Reading a Nanobody Interface on a Head-Tail Adaptor Protein

One glycine stands out on this target, the head-tail adaptor protein from Bacillota. It sits in a loop and has no side chain, so a binder can reach its backbone directly. The binder is a nanobody, numbered straight along the chain shown. Every structure and outcome here comes from a prediction model, with no assay behind it, and whether any of these designs really binds is unknown.

Target sequence: MAKKIYDKPIIVQKIDEDTEKWKSIYTLHANVNKTRQGEEYLSAGAIQSKNKLTFEVRYFKKIEDIELNTQLYRILFNGNIYDIHDYDDYRYEHKNVRLLGVSQ

Starting nanobody: QVQLQESGGGLVQAGGSLRLSCAASGTSPDGTYDGWYRQAPGKQREWVAGITNEGIPVYADFVKGRFTISRDNAKNTVFLQMNSLKPEDTAVYYCNRRDLDGPSRNDPWGKGTQVTVSS

That glycine is target G79. In the starting model, binder Y33 (CDR1) and W47 (framework) pack against it, while Y37 (framework) and R98 (CDR3) hydrogen-bond to its backbone. Around it, binder L100 (CDR3) packs on target R74 and I81, and V58 (CDR2) packs on P9 and I11. Binder E54 (CDR2) hydrogen-bonds to S24, and D30 (CDR1) forms a salt bridge with K21. This design is the first parent. Each candidate below is compared with the current parent and replaces it only if the model ranks it higher.

Trial 1. The candidate carries two mutations, Y33→L in CDR1 and T52→S in CDR2. It is less likely to bind, by the model, and the parent stays. Y33 packs on target L76 and G79, while T52 only grazes I11, S24 and L76. The candidate has no reliable predicted pose, so its new contacts cannot be read. Serine is smaller than threonine and may offer I11 less surface, but the pair does not show which mutation costs more.

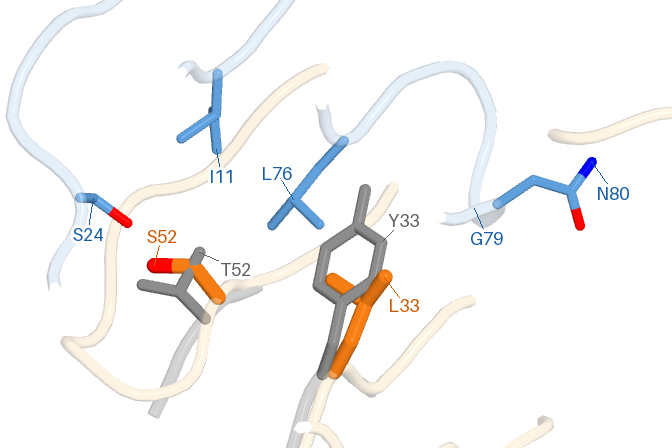
Close-up of Y33→L and T52→S, with old side chains gray, new ones orange and target residues I11, S24, L76, G79 and N80 blue. Throughout, dashed lines are the polar contacts of just the one model drawn; the discussion ignores those that don't recur across predictions.

Trial 2. Here R98→H and L100→F change two CDR3 positions. Together they are predicted to weaken binding by a large margin, so the parent is kept. R98 hydrogen-bonds to the backbone of target G79. L100 packs on R74 and I81, and its own backbone hydrogen-bonds to R74. The model does not place the candidate with confidence. Phenylalanine's bulkier ring may not fit where leucine does, though R98→H could equally be responsible.

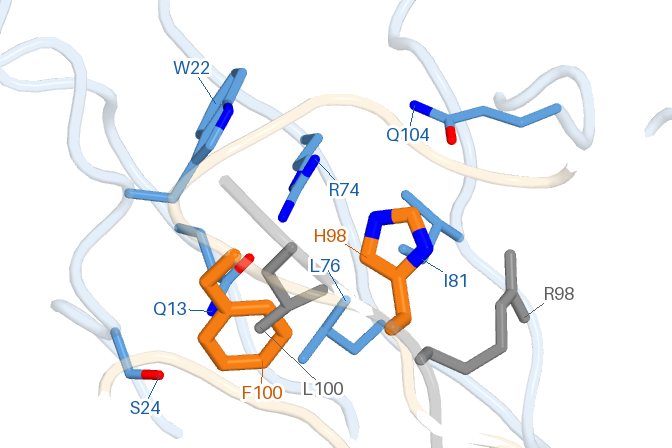
Close-up of R98→H and L100→F near target residues Q13, W22, S24, R74, L76, I81 and Q104.

Trial 3. Y33→F in CDR1 is paired with I56→L in CDR2. By the model this candidate is less likely to bind, and the parent carries on. Y33 packs on target L76 and G79; I56 has only light contact with I11, S24 and T27. Both mutations are mild: one removes a hydroxyl, the other reshapes a greasy side chain. With no dependable pose for the candidate, the contacts do not explain the drop.

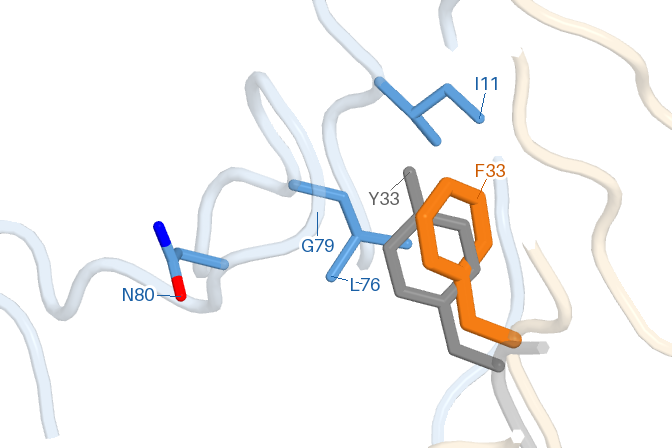
Close-up of Y33→F near target residues I11, L76, G79 and N80.

Trial 4. The mutations are Y59→I in CDR2 and R98→K in CDR3. Predicted binding is essentially unchanged, and the parent is retained. Position 59 touches target P9 only lightly, before and after. K98 keeps the hydrogen bond to the backbone of G79 and also packs on that glycine. Lysine is positively charged, as arginine is, which probably lets it stand in here.

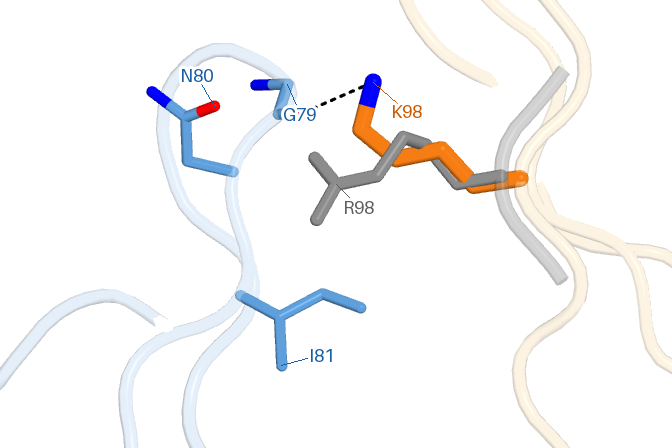
Close-up of R98→K near target residues G79, N80 and I81.

Trial 5. Y33→R in CDR1 joins L100→F in CDR3. The pair is predicted to weaken binding, and the parent remains. The parent's Y33 packs on target L76 and G79, and its L100 packs on R74 and I81 while its backbone hydrogen-bonds to R74. The candidate's own pose is too uncertain to interpret. A charged arginine is probably a poor partner for greasy L76, but L100→F may contribute as well.

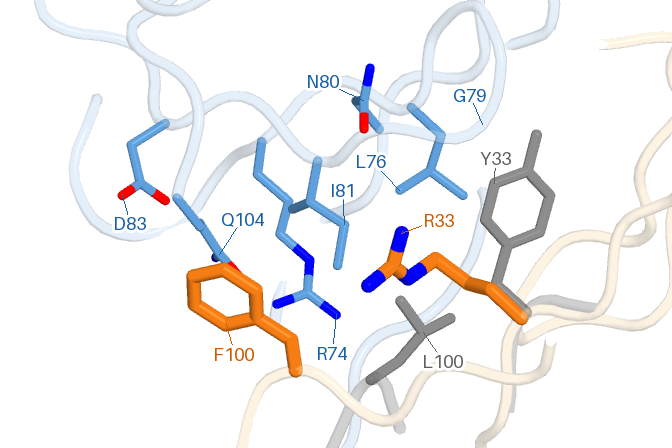
Close-up of Y33→R and L100→F, with the variant laid onto the earlier design's pose, near target residues R74, L76, G79, N80, I81, D83 and Q104.

Trial 6. This candidate combines Y59→L in CDR2 with D101→I in CDR3. The model makes it less likely to bind, so the parent is unchanged. Y59 has slight contact with target P9, whereas D101 hydrogen-bonds to the backbone of W22. Isoleucine's side chain cannot hydrogen-bond, so that link must go. Whether its loss causes the drop is unclear, since the new pose is unreliable and Y59 changes too.

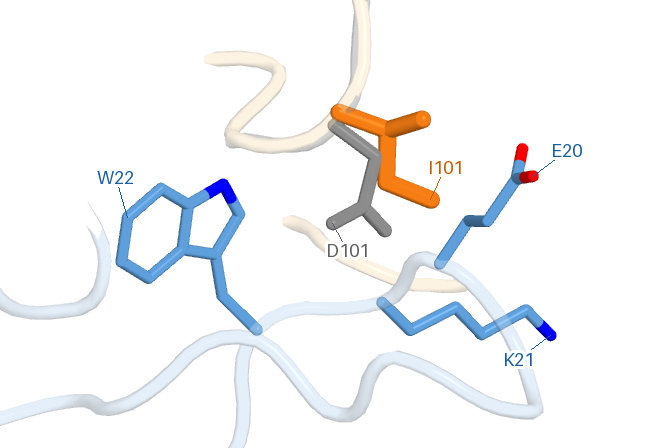
Close-up of D101→I near target residues E20, K21 and W22.

Trial 7. D30→S in CDR1 comes with R98→E in CDR3. Predicted binding falls sharply, and the parent holds its place. D30 forms a salt bridge with target K21, which uncharged serine cannot do. R98 hydrogen-bonds to the backbone of G79, and glutamate reverses its charge. Either change in charge could plausibly hurt, but the candidate gives no trustworthy pose and the two are not separated.

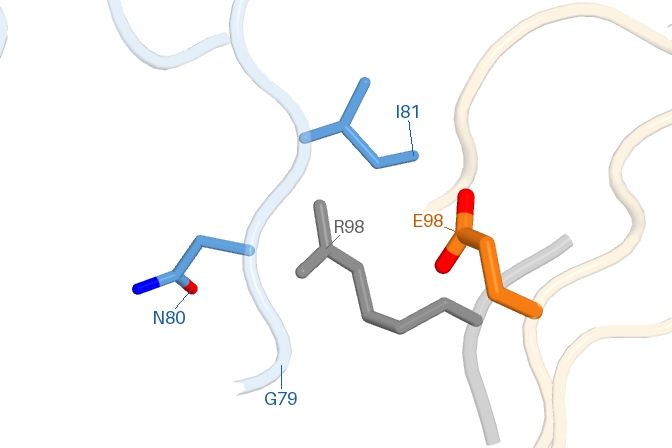
Close-up of R98→E near target residues G79, N80 and I81.

Trial 8. Two CDR2 mutations, T52→H and Y59→I, are made together. The candidate is far less likely to bind, by the model, and the parent stays in use. T52 lightly touches target I11, S24 and L76; Y59 brushes P9. No confident placement emerges for the new side chains. Y59→I made no clear difference alongside R98→K, so H52 is the likelier problem, perhaps because a larger, polar ring suits I11 and L76 poorly.

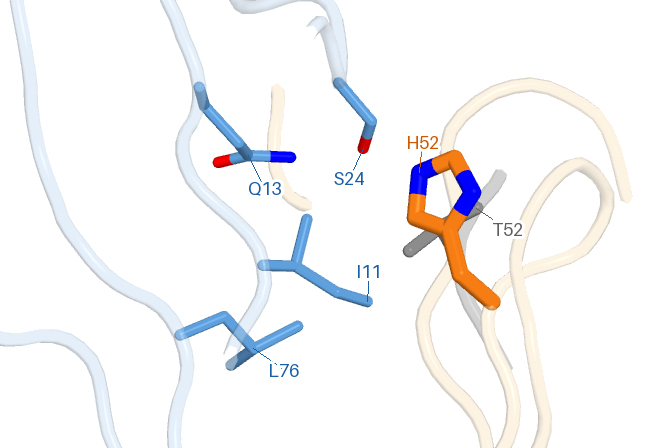
Close-up of T52→H near target residues I11, Q13, S24 and L76.

Trial 9. I56→F in CDR2 is tested with L100→K in CDR3. A large loss of binding is predicted, and the parent is not replaced. I56 makes faint contact with target I11, S24 and T27. L100 packs on R74 and I81, with a backbone hydrogen bond to R74. The candidate's interface is not resolved. Lysine would bring positive charge close to R74, also positive, a likely handicap, though I56→F is not cleared.

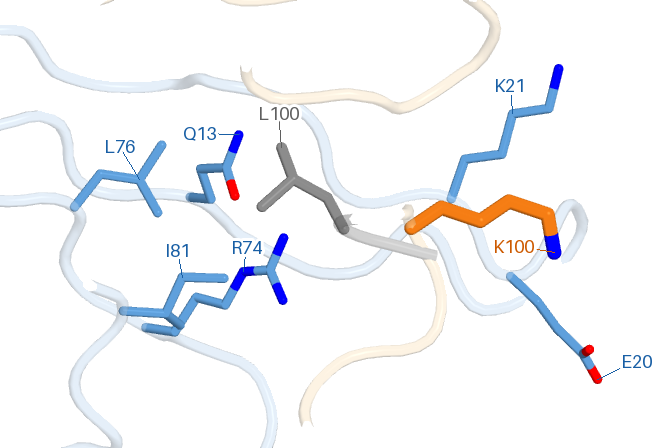
Close-up of L100→K near target residues Q13, E20, K21, R74, L76 and I81.

Trial 10. G31→Q and Y33→L both fall in CDR1. They are predicted to strengthen binding, and this candidate becomes the parent. G31 has no steady target contact; Q31 packs on target K21 and hydrogen-bonds to the backbone of W22. L33 still packs on L76 and G79, as Y33 did, although Y37 loses its hydrogen bond to G79. The contacts gained by Q31 may explain the improvement, but the mutations are not tested apart.

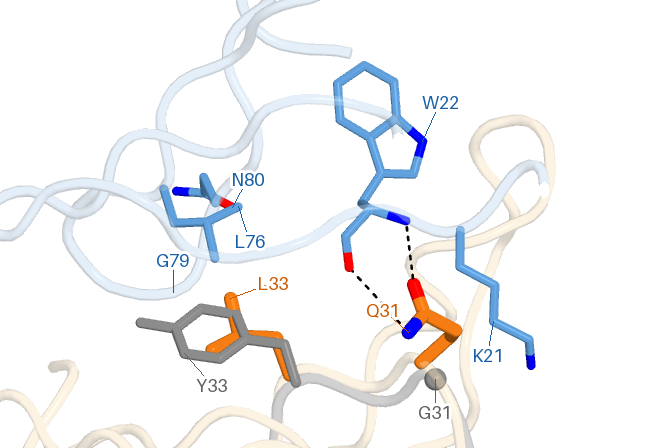
Close-up of G31→Q and Y33→L near target residues K21, W22, L76, G79 and N80.

Trial 11. D30→Y and Q31→F again alter CDR1. The candidate is less likely to bind, by the model, so the parent with Q31 and L33 is kept. D30's salt bridge with target K21 disappears, and Y30 finds no steady partner. F31 still packs on K21 but loses Q31's hydrogen bond to the backbone of W22. Phenylalanine's side chain cannot form such a bond, which may account for part of the drop.

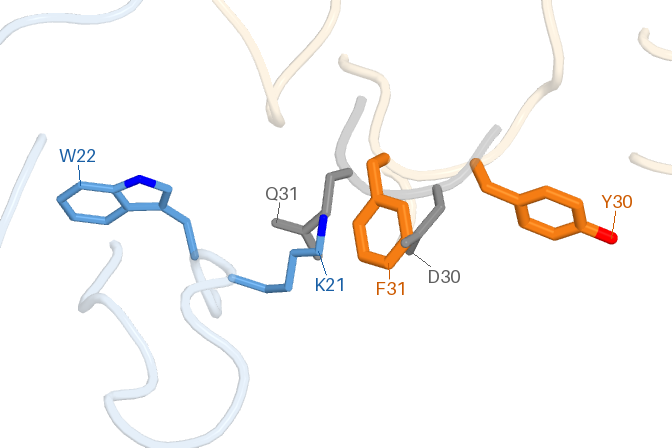
Close-up of D30→Y and Q31→F near target residues K21 and W22.

Trial 12. D30→E in CDR1 is joined by G102→N in CDR3. The pair is predicted to strengthen binding, and it is carried forward as the parent. The contacts at these positions do not explain why: E30 keeps the negative charge but loses the salt bridge with target K21, and position 102 has no steady contact before or after. Nearby, binder P103 now packs on I81, a gain that cannot be assigned to either mutation.

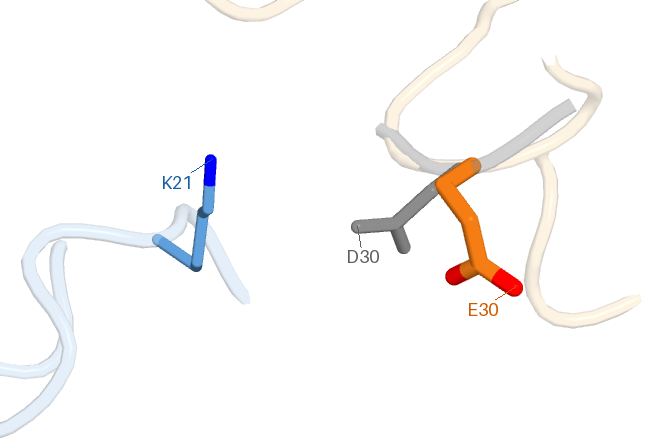
Close-up of D30→E near target residue K21.

Trial 13. Two CDR3 mutations, D101→L and R105→A, are combined. By the model, binding is about as likely as before, and the parent is retained. In this parent D101 forms a salt bridge with target K21; L101 only skims E20, K21 and W22. Position 105 lacks a steady contact either way. The salt bridge therefore seems to add little overall, unless R105→A hides its cost.

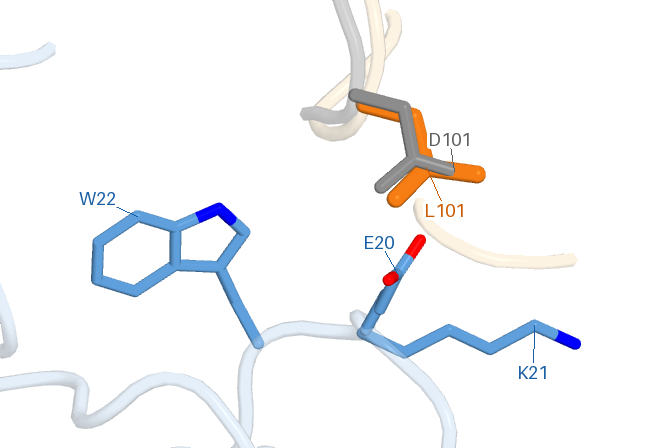
Close-up of D101→L near target residues E20, K21 and W22.

Trial 14. R98→I and P103→N also lie in CDR3. Predicted binding stays level, and the parent does not change. R98 gives up hydrogen bonds to the backbone of target G79 and to N80, and I98 merely grazes G79 and I81. In exchange, N103 hydrogen-bonds to R74 while still packing on I81, and binder R105 picks up a hydrogen bond to the backbone of G79. These gains may offset the losses.

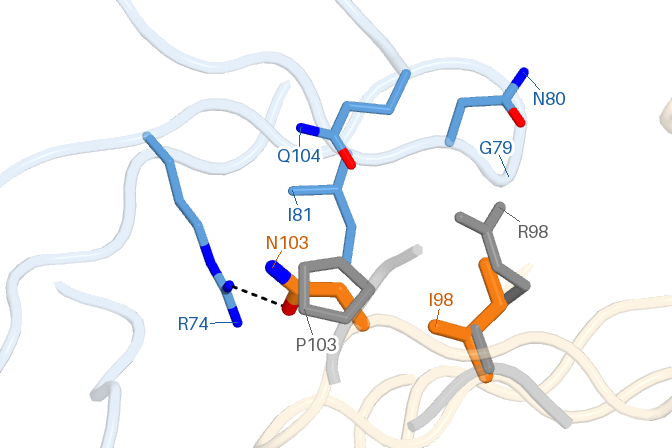
Close-up of R98→I and P103→N near target residues R74, G79, N80, I81 and Q104.

Trial 15. T52→V and P57→A sit in CDR2. Together they are predicted to strengthen binding, and the candidate becomes the new parent. T52 only brushes target I11, S24 and L76, whereas V52 packs on I11. Position 57 has no steady contact in either design. Valine replaces a hydroxyl with a greasy methyl group, a plausible match for I11, and the gain comes despite Q31 losing its hydrogen bond to W22.

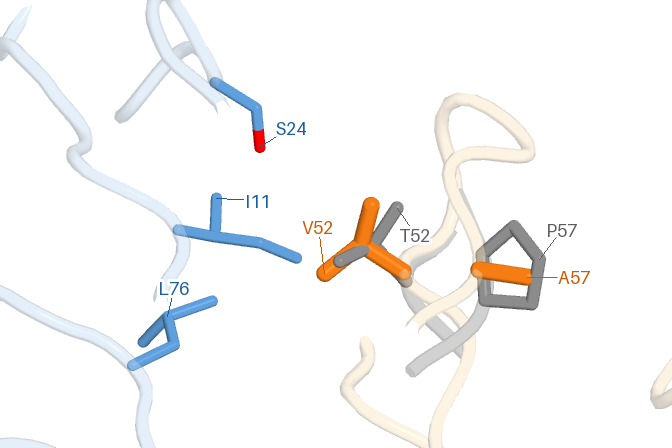
Close-up of T52→V and P57→A near target residues I11, S24 and L76.

Trial 16. D101→L returns in CDR3, now with D107→V. The model sees no real difference in binding, and the parent with V52 stays. D101 has no steady contact in this parent, and L101 lightly touches target E20, K21 and W22. Position 107 is out of steady contact throughout. Q31 regains its hydrogen bond to the backbone of W22, yet no predicted benefit follows.

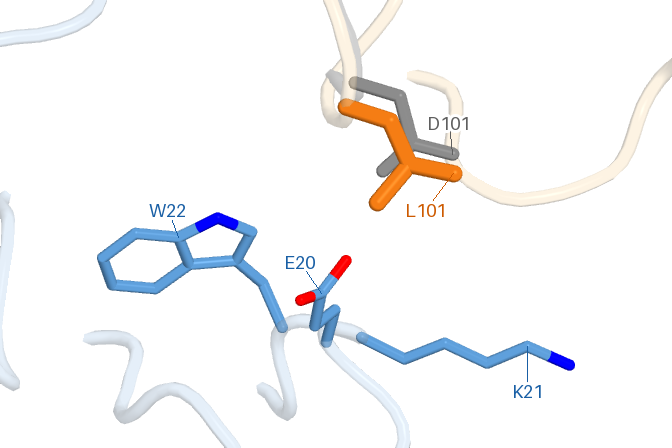
Close-up of D101→L near target residues E20, K21 and W22.

Trial 17. Q31→L in CDR1 is paired with P103→Q in CDR3. Binding is predicted to weaken greatly, and the parent is kept. Q31 lightly touches target K21 and W22, but L31 has no steady contact. P103 packs on I81 and Q104, and Q103 loses both. L33 also stops packing on L76, while R98 gains packing on I81. Lost contact in both loops fits the drop; polarity at 103 alone does not, since N103 kept its hold on I81.

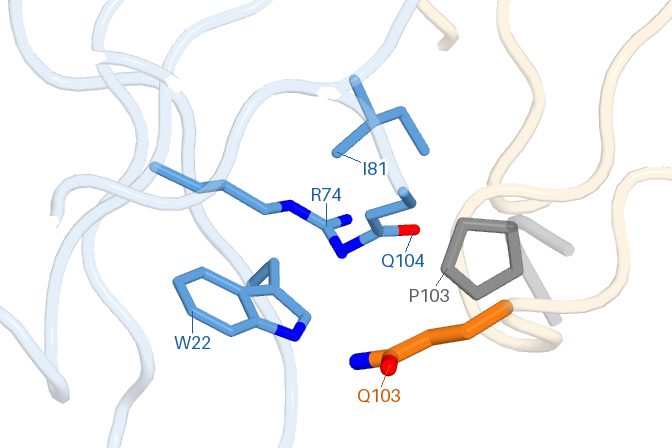
Close-up of P103→Q near target residues W22, R74, I81 and Q104.

Trial 18. The CDR2 mutations are E54→Q and Y59→V. This candidate is less likely to bind, by the model, so the parent stands. E54 hydrogen-bonds to both the backbone and side chain of target S24 and packs on it. Q54 keeps the backbone bond and the packing but loses the side-chain bond. V59 touches P9 as lightly as Y59 did, and V52 no longer packs on I11. Losing glutamate's negative charge may matter, though Y59→V is not ruled out.

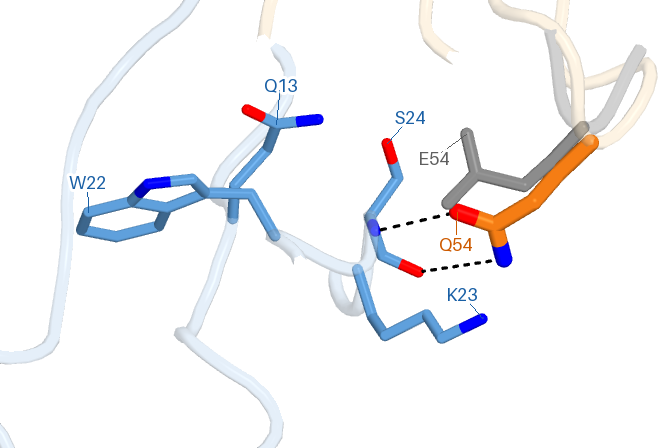
Close-up of E54→Q near target residues Q13, W22, K23 and S24.

The best design is therefore the parent set in trial 15, with D30→E, G31→Q, Y33→L, T52→V, P57→A and G102→N. It is predicted to bind far better than the starting nanobody, with a confident modelled interface.

Final nanobody: QVQLQESGGGLVQAGGSLRLSCAASGTSPEQTLDGWYRQAPGKQREWVAGIVNEGIAVYADFVKGRFTISRDNAKNTVFLQMNSLKPEDTAVYYCNRRDLDNPSRNDPWGKGTQVTVSS

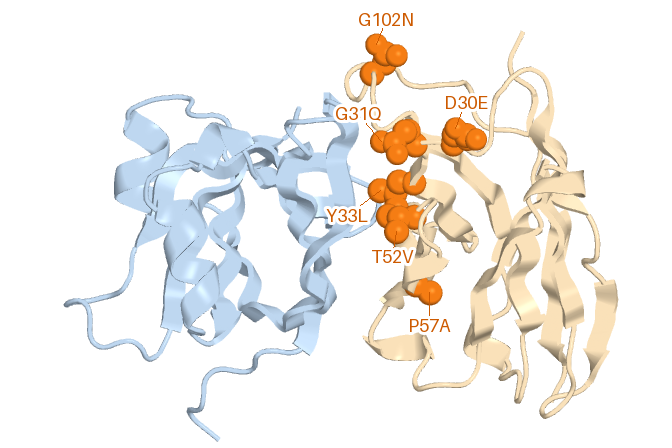
The whole final complex, with the target pale blue, the binder pale orange and the side chains that differ from the start shown as orange spheres.

What the predictions favor is a mostly greasy binder surface with a few well-placed polar contacts. In CDR2, binder position 52 wants a small greasy side chain: valine packs on target I11, while the pairs containing serine or histidine there fare worse. V58, which packs on P9 and I11, and W47, which packs on P9 and N78, were never varied, so keeping them is sensible but untested. E54 looks worth keeping for its hydrogen bonds to S24.

In CDR1, leucine at 33 packs on L76 and G79, but it succeeds only in the candidate that also brings Q31. Phenylalanine and arginine at 33 appear only in weaker pairs. Glutamine is the best residue seen at 31, with phenylalanine and leucine there both in losing pairs.

In CDR3, L100 packs on L76 and I81 and its backbone holds R74; the pairs that put phenylalanine or lysine there all lose. Position 98 is more forgiving: arginine, lysine and even isoleucine hold up in the pairs tried, but glutamate belongs to a sharply weaker one. P103 supports I81 and Q104, and asparagine may substitute for it. Position 101 tolerates leucine, so its aspartate seems dispensable. The clearest things to avoid are charge or excess bulk at 100 and a polar ring at 52, with the caution that every mutation here was tested in a pair.